# A nanobody against a Hypocreales protein

The target is a ribosomal protein/NADH dehydrogenase domain-containing protein from Hypocreales.

Target sequence: MSAKFAFAKSLKEVRFLFCQTSEQSAAVRSFLTKQYPAIKQANPNTPILLREAAGTLPKVYARFDFGTEKSQSLEGLSDKQIEDTVSGLVTKA

Starting nanobody, numbered sequentially along its chain: QVQLQESGGGLVQPGGSLRLSCAASGFTFSTSTLYWVRQAPEKGLEWVSTIIALLGATYYKDSVKGRFTVSRDNAKNTLYLQMNSLKPEDAAQYYCATDAEVGGRAGTYRGQGTQVTVSS

In silico complex, binder last:
């Protein structure tokens, strides 16, 4: 579990965008509620930013060394799919 | 500029209580993720507790659950950690921290810390 979220050394920040109330963001909110402790405990020096925007669809961004940024829509994904998607994004340079 | 200033540390007996405070400025306090980390001698930095306004959630390291309570006061821009039933293993330098975006730059910001000593 904690090894699944061991961030790549080049990762500078992770940002989650979601809506506080929409059904479309419910799985992302659940994922963060359940997994934030494990993620932060494994990566205490990497910023994890949570951004809310009403009506927005859920998305995760990873910013790496040299200005490289990757992102992935989380729309329609289950908790497990979000977990796998986030893990893949943050553990790869 | 982000500023975080911790206070309220001190010496307590096992089983005692302390309330740490963290005065914050230079960023949007009310929507930021705010947390406490600690460092004991010869140990790495250890996450303790986080409060996230946007999720309506507080989180605790397993070993402090039920003993520590994180809270905040947006009117005073102050983060708190109420520490009850303190144990010798809780002795450490405690740092207030935030993961925030300031001037378009994301970062992790920490204060200078406040010392908590638990002695029998």
């Amino acid at each position: 579990m904690s090894a699944k979220f061991a961030f790549a050394k080049s990762l500078k920040e992770v940002r989650f965008l979601f809506c506080q109330t929409s059904e479309q963001s419910a799985a992302v909110r659940s994922f963060l509620t359940k997994q934030y402790p494990a993620i932060k405990q494994a990566n205490p020096n990497t910023p994890i930013l949570l951004r809310e925007a009403a009506g927005t669809l859920p998305k995760v961004y990873a910013r790496f060394d040299f200005g490289t940024e990757k992102s992935q829509s989380l729309e329609g994904l289950s908790d497990k799919q979000i977990e796998d998607t986030v893990s893949g994004l943050v553990t790869k340079a | 500029q982000v500023q975080l200033q911790e206070s309220g540390g001190g010496l307590v007996q096992p089983g005692g209580s302390l309330r740490l405070s963290c005065a914050a400025s230079g960023f949007t306090f009310s929507t930021s993720t705010l947390y406490w980390v600690r460092q004991a001698p010869e140990k790495g930095l250890e996450w303790v507790s986080t409060i996230i306004a946007l999720l309506g959630a507080t989180y605790y390291k397993d070993s402090v659950k039920g003993r520590f309570t994180v809270s905040r006061d947006n009117a005073k821009n102050t983060l708190y950690l109420q520490m009850n039933s303190l144990k010798p293993e809780d002795a450490a330098q405690y740092y207030c921290a935030t993961d925030a975006e300031v001037g378009g730059r994301a970062g992790t910001y920490r204060g200078q810390g406040t010392q908590v000593t638990v002695s029998s």

Every structure and binding outcome here is a computed prediction, not a measurement.

## The CDR3 and CDR2 loops

Problem: Binder T108, in CDR3, only grazes the target's P44–P47 loop. Claim: the T108E variant is a better binder than the starting design. Agree or disagree?

Solution: Disagree; it is predicted to be about equal. Glutamate also skims the loop, apparently finding no partner for its charge. The starting design remains our template, the best design so far.

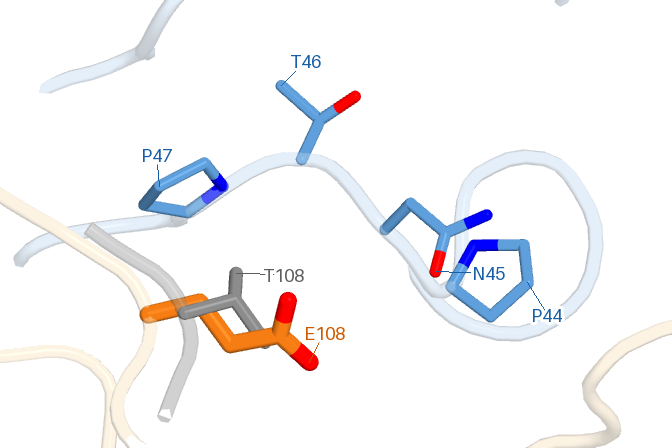
T108E beside target P44, N45, T46 and P47, with the old side chain gray, the new one orange and target residues blue. Throughout, dashed lines are the polar contacts of just the one model drawn; a bond that most other predictions lack is treated as absent in the text.

Problem: In CDR2, binder I52 rests against target Y36 and L50. Would the nanobody bind better or worse after I52L?

Solution: Better, by prediction, and I52L enters the template. Leucine keeps target L50 and trades Y36 for E52. The binder's framework gains backbone hydrogen bonds to target Q41, while binder L54 loses target Q20 and L50. Moving the side chain's branch point may let the whole interface settle differently.

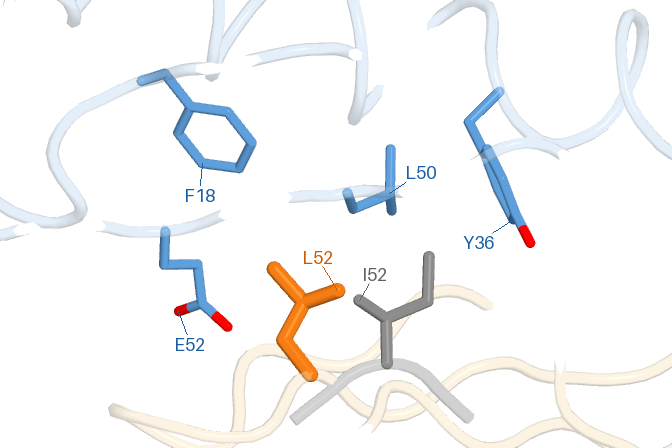
I52L among target F18, Y36, L50 and E52.

Problem: Binder A106, in CDR3, touches target E13 and P47. Evaluate A106G: better binder, worse binder, or equivalent?

Solution: Equivalent, as modelled. Glycine gives up the methyl group's packing but makes a backbone hydrogen bond to target E13, plausibly an even exchange. The template keeps alanine.

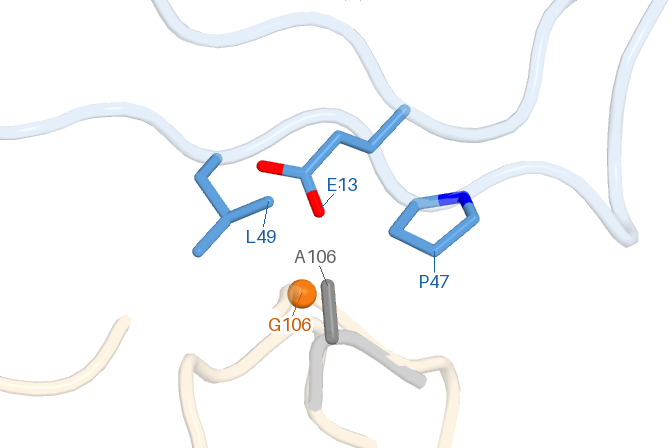
A106G near target E13, P47 and L49.

Problem: In the binder's CDR2, L55 meets target Q20, and Y59 lies against target helix residues L32, T33 and Y36. Claim: L55N with Y59N improves on the template. Agree or disagree?

Solution: Disagree; predicted binding is similar, and neither mutation is kept. Binder N55 still meets target Q20, and N59 hydrogen-bonds to the target's T33 backbone. That may offset the lost aromatic packing and the lost hydrogen bond from binder T50 to target Y36.

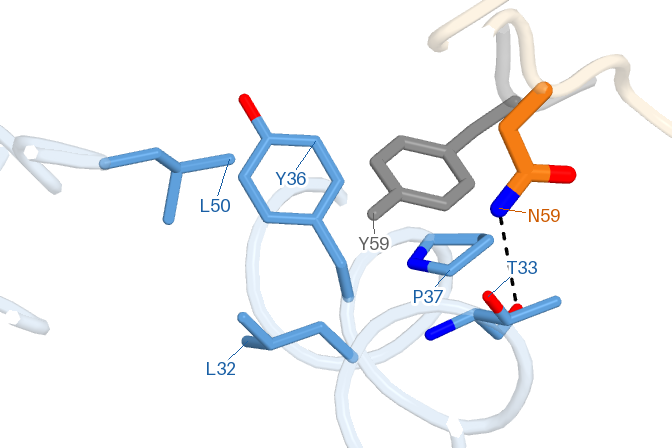
Y59N beside target L32, T33, Y36, P37 and L50.

Problem: Binder L54, in CDR2, holds target E52 through packing and a backbone hydrogen bond, while binder T108 skims target K40 and P44–P47. Would binding be better or worse after L54Y with T108E?

Solution: Worse, the prediction says, so the template stands. Tyrosine still touches target E52 but loses the hydrogen bond, and binder E108 remains peripheral. Suspicion falls on the bulky tyrosine, although T108E was neutral on a different template and L54Y is not isolated.

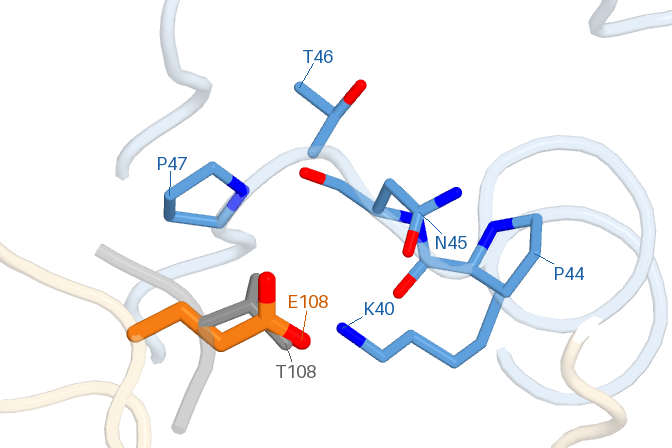
T108E near target K40 and the P44–P47 loop.

## CDR3 against the target's strands and K40

Problem: Return to binder A106, which sits against target E13 and P47. Evaluate A106T: better, worse, or equivalent?

Solution: Equivalent in the model, so alanine stays. Threonine adds a hydrogen bond to target E13 and contact with L49. Losses elsewhere may cancel these gains, including the salt bridge from binder E101 to target R51.

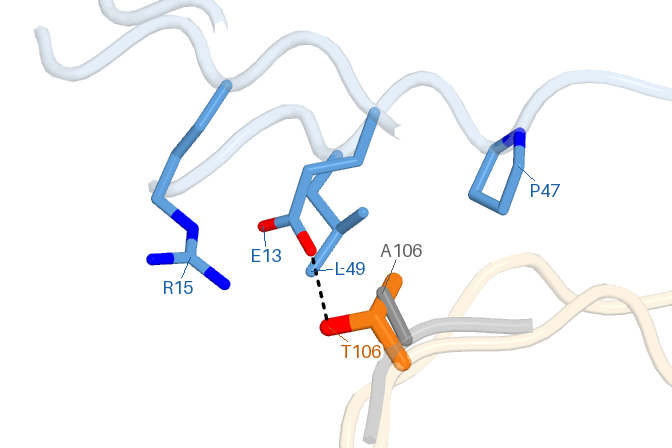
A106T among target E13, R15, P47 and L49.

Problem: In CDR3, binder D99 forms a salt bridge with target K40, touches P47 and hydrogen-bonds to the I48 backbone. Binder E101 pairs with target R51. Claim: D99I with E101F makes a better binder. Agree or disagree?

Solution: Disagree; it is predicted to bind far worse and is discarded. No reliable pose emerges, so new contacts cannot be read. Hydrophobic side chains cannot replace salt bridges, a likely cause, but this variant does not say which mutation matters more.

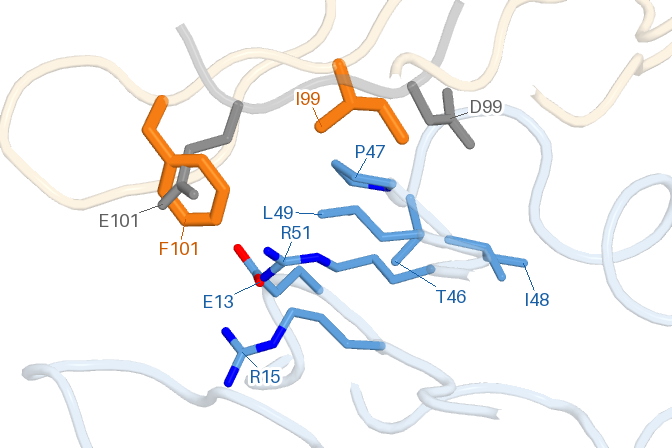
D99I and E101F with target E13, R15, P47, I48, L49 and R51.

Problem: Take binder D99 alone, with its target partners K40, P47 and I48. Would the nanobody bind better or worse after D99E?

Solution: Worse, as computed, and aspartate stays. Glutamate preserves the salt bridge to target K40 and touches P47 and L49, but loses the I48 backbone bond. Binder R110 also releases target N45. Charge alone seems insufficient: the extra methylene probably misplaces the carboxylate.

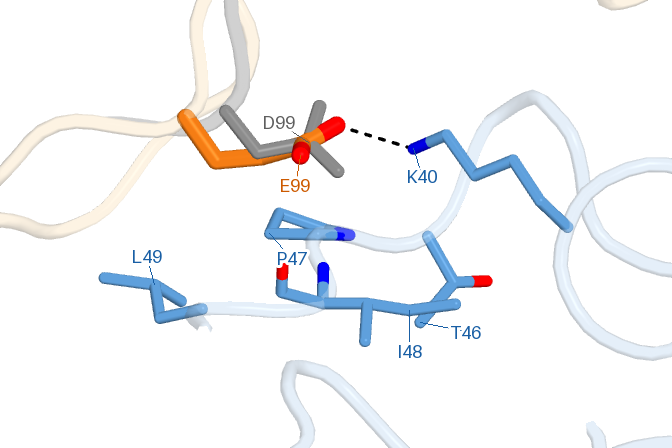
D99E beside target K40, T46, P47, I48 and L49.

Problem: Binder D99 links the target's K40 side chain to its I48 backbone. Evaluate D99W: better binder, worse binder, or equivalent?

Solution: A far worse binder by prediction, and it is dropped. The model cannot place this variant with confidence. A large, uncharged indole presumably fits poorly where a compact carboxylate meets a lysine and a backbone amide.

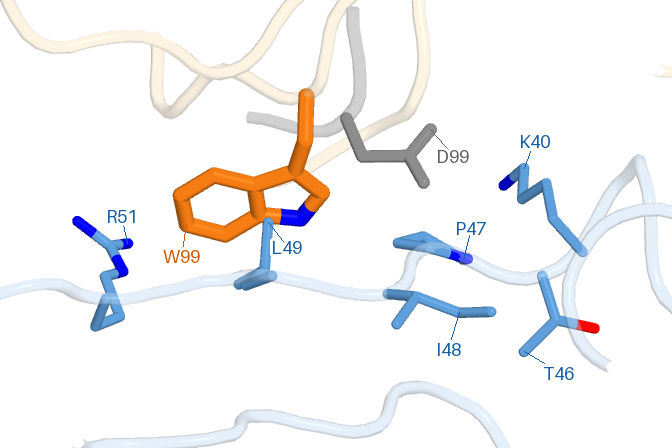
D99W laid onto the earlier design's pose, near target K40, P47, I48, L49 and R51.

## CDR2 near target Q20 and E52

Problem: Binder L54 lies against target E52 and makes a backbone hydrogen bond to it. Claim: the L54H variant beats the template. Agree or disagree?

Solution: Disagree; expected binding is about equal, and leucine stays. Histidine preserves those interactions and also reaches target Q20. A backbone bond needs no particular side chain, which may explain the tolerance, provided the loop stays in place.

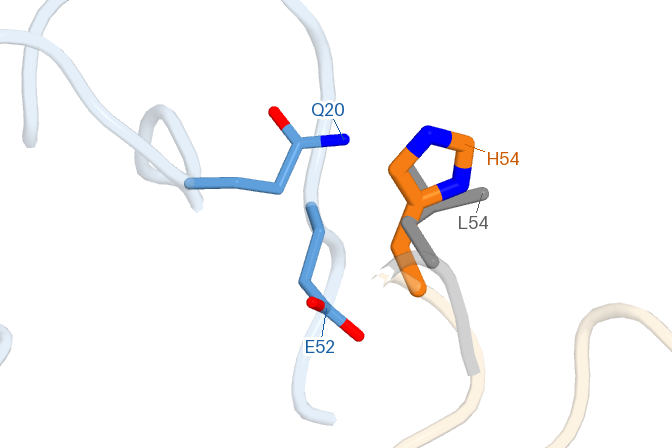
L54H beside target Q20 and E52.

Problem: Binder L54 contacts target E52, while binder D99 engages target K40, P47 and I48. Would binding be better or worse after L54I with D99N?

Solution: Far worse in the prediction, so neither is kept. Isoleucine retains the hold on target E52 and adds Q20. Asparagine loses aspartate's partners and touches only target L49, and binder Y35 loses its hydrogen bond to target K40. The contacts point toward the missing charge, though the mutations come together.

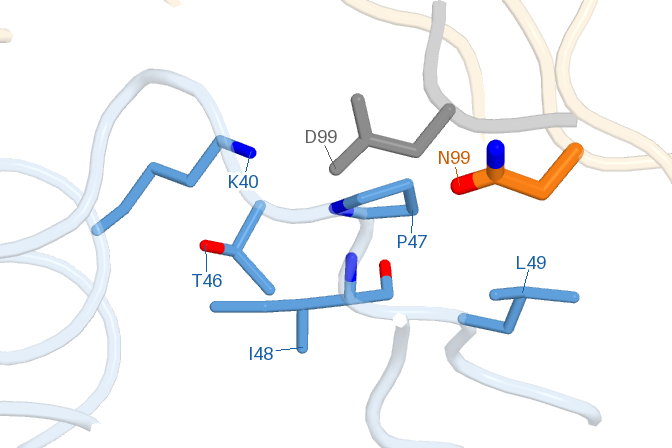
D99N near target K40, T46, P47, I48 and L49.

## CDR3 and CDR1 around target K40, P47 and L49

Problem: Binder G107, in CDR3, just brushes target P47. Evaluate G107R: better, worse, or equivalent?

Solution: Equivalent, as predicted, leaving the template unchanged. Arginine likewise only brushes target P47, while binder A106 shifts from that proline to target L49. The long side chain apparently finds room but no acidic partner.

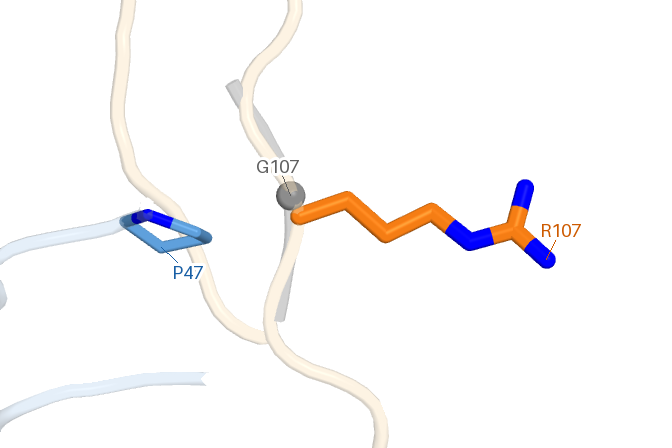
G107R beside target P47.

Problem: Binder A100, in CDR3, has only glancing contact with target L49. Claim: A100L gives a better binder. Agree or disagree?

Solution: Disagree; the two are modelled as about equal, and alanine stays. Leucine engages target L49 no more closely, so its added hydrophobic surface seems to go unused. Elsewhere, binder L55 gains target R29, while backbone bonds to target Q41 disappear.

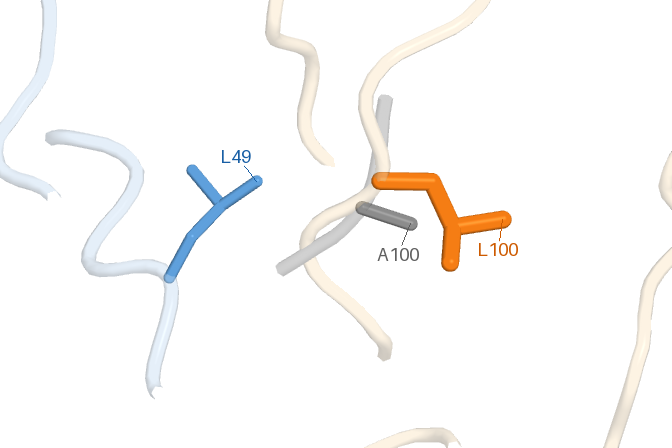
A100L beside target L49.

Problem: Binder Y35, in CDR1, leans on target K40 and hydrogen-bonds to it. Binder E101 forms a salt bridge with target R51. Would the nanobody bind better or worse after Y35W with E101W?

Solution: Better, by prediction, and both join the template. Those polar bonds disappear, but binder W35 still lies against target K40, and W101 covers target R15 and L49. The pose shifts, bringing binder T33 and L52 onto target Y36. Broad indole rings suit the long side chains of lysine and arginine, which may explain the gain, but neither mutation can take sole credit.

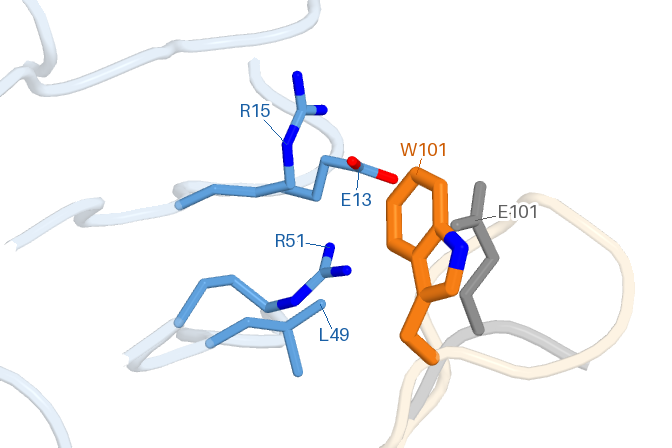
E101W among target E13, R15, L49 and R51.

Problem: In this new template, binder A100 still scarcely reaches target L49. Evaluate A100F: better binder, worse binder, or equivalent?

Solution: A far worse binder, as computed, and it is not kept. Phenylalanine hardly touches target L49 either, so local contacts do not explain the drop. Binder T33 and L52 lose target Y36, suggesting that the ring disturbs the fit indirectly.

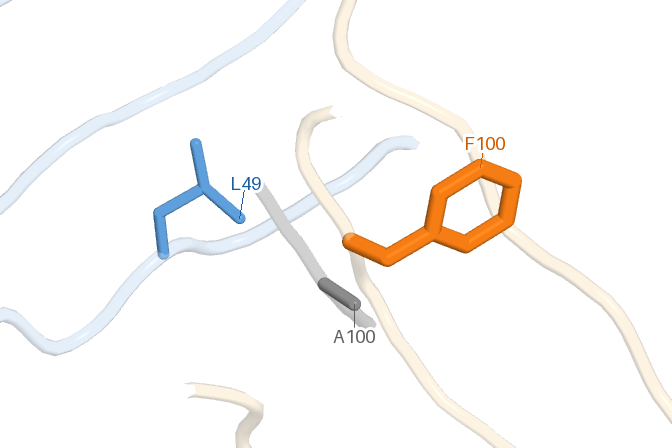
A100F beside target L49.

## Between the target's helix and strands

Problem: Binder L52 now nestles against target Y36 and L50. Claim: the L52K variant is a better binder than the template. Agree or disagree?

Solution: Disagree; predicted binding is far worse, and leucine stays. There is no dependable pose to inspect. Lysine would probably bury a positive charge against aromatic and aliphatic surfaces, shedding its water with little compensation.

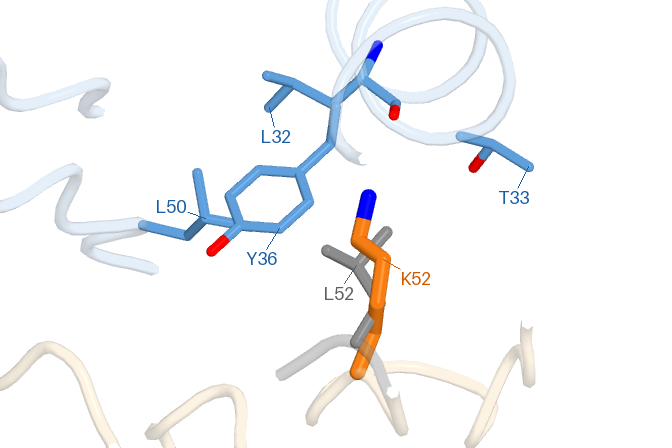
L52K laid onto the earlier design's pose, near target L32, T33, Y36 and L50.

Problem: Binder D99 still pairs with target K40, touches P47 and bonds to the I48 backbone. Would binding be better or worse after D99N alone?

Solution: Far worse, the model predicts, with no trustworthy placement on the target. The template keeps aspartate. Asparagine is nearly the same size but neutral, so this isolated mutation argues strongly that the charged carboxylate matters.

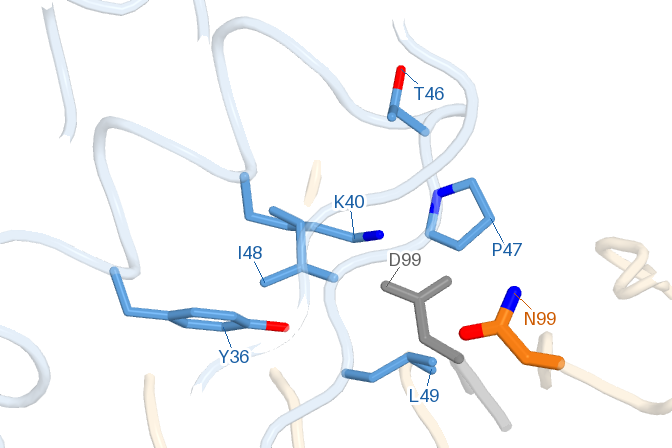
D99N with target Y36, K40, P47, I48 and L49.

Problem: Binder A106 now contacts target E13, P47 and L49, with a backbone hydrogen bond to E13. Evaluate A106G on this template: better, worse, or equivalent?

Solution: A better binder by prediction, and the mutation is kept. Glycine retains only the bond to target E13, so the contacts do not explain the gain. Its flexibility may ease the loop into the shifted pose, a benefit perhaps unavailable on the earlier template, where the same mutation was neutral.

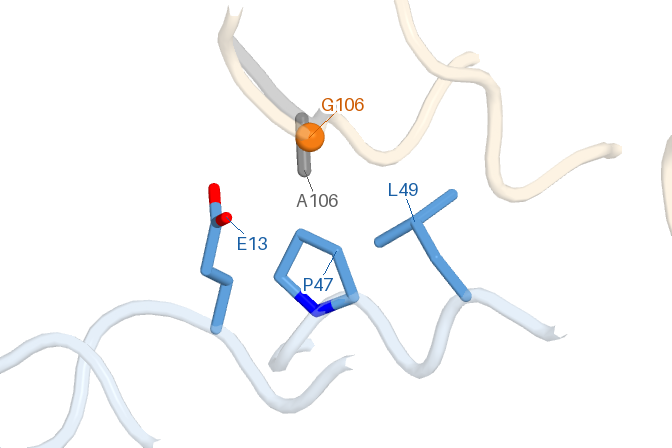
A106G beside target E13, P47 and L49.

## The whole interface

The best design carries Y35W, I52L, E101W and A106G. It is predicted to bind far better than the start, with a confidently modelled interface.

Final sequence: QVQLQESGGGLVQPGGSLRLSCAASGFTFSTSTLWWVRQAPEKGLEWVSTILALLGATYYKDSVKGRFTVSRDNAKNTLYLQMNSLKPEDAAQYYCATDAWVGGRGGTYRGQGTQVTVSS

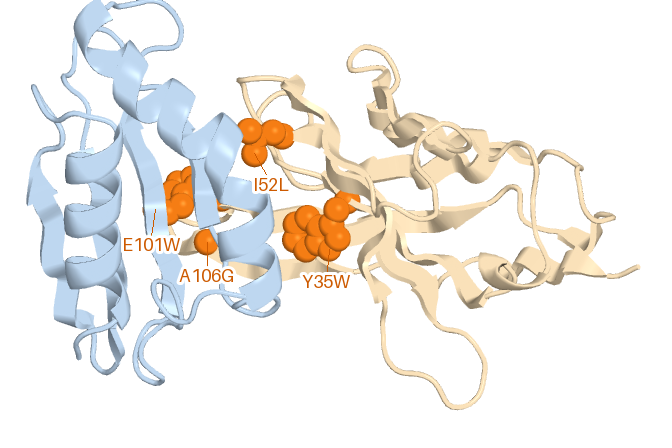
The final complex, with the target pale blue, the binder pale orange and side chains that differ from the start as orange spheres.

What does this target want? The predictions most clearly favor aspartate at binder position 99, short and negatively charged, reaching both target K40 and the I48 backbone. They favor leucine at binder 52, against target Y36 and L50. Tryptophans at binder 35 and 101 are favored as a pair, the first on target K40 and the second across target R15, L49 and R51. With those present, glycine is preferred at binder 106, bonding through its backbone to target E13.

Binder L54 and L55 add hydrophobic contact around target F18, and binder Y59 meets target T33 and P37, though these positions tolerated some polar replacements on an earlier template.

The predictions argue against lengthening or neutralizing binder D99, placing lysine at 52, or putting phenylalanine at 100. They show no reward for the charges tried at binder 107 and 108, on the rim of the interface.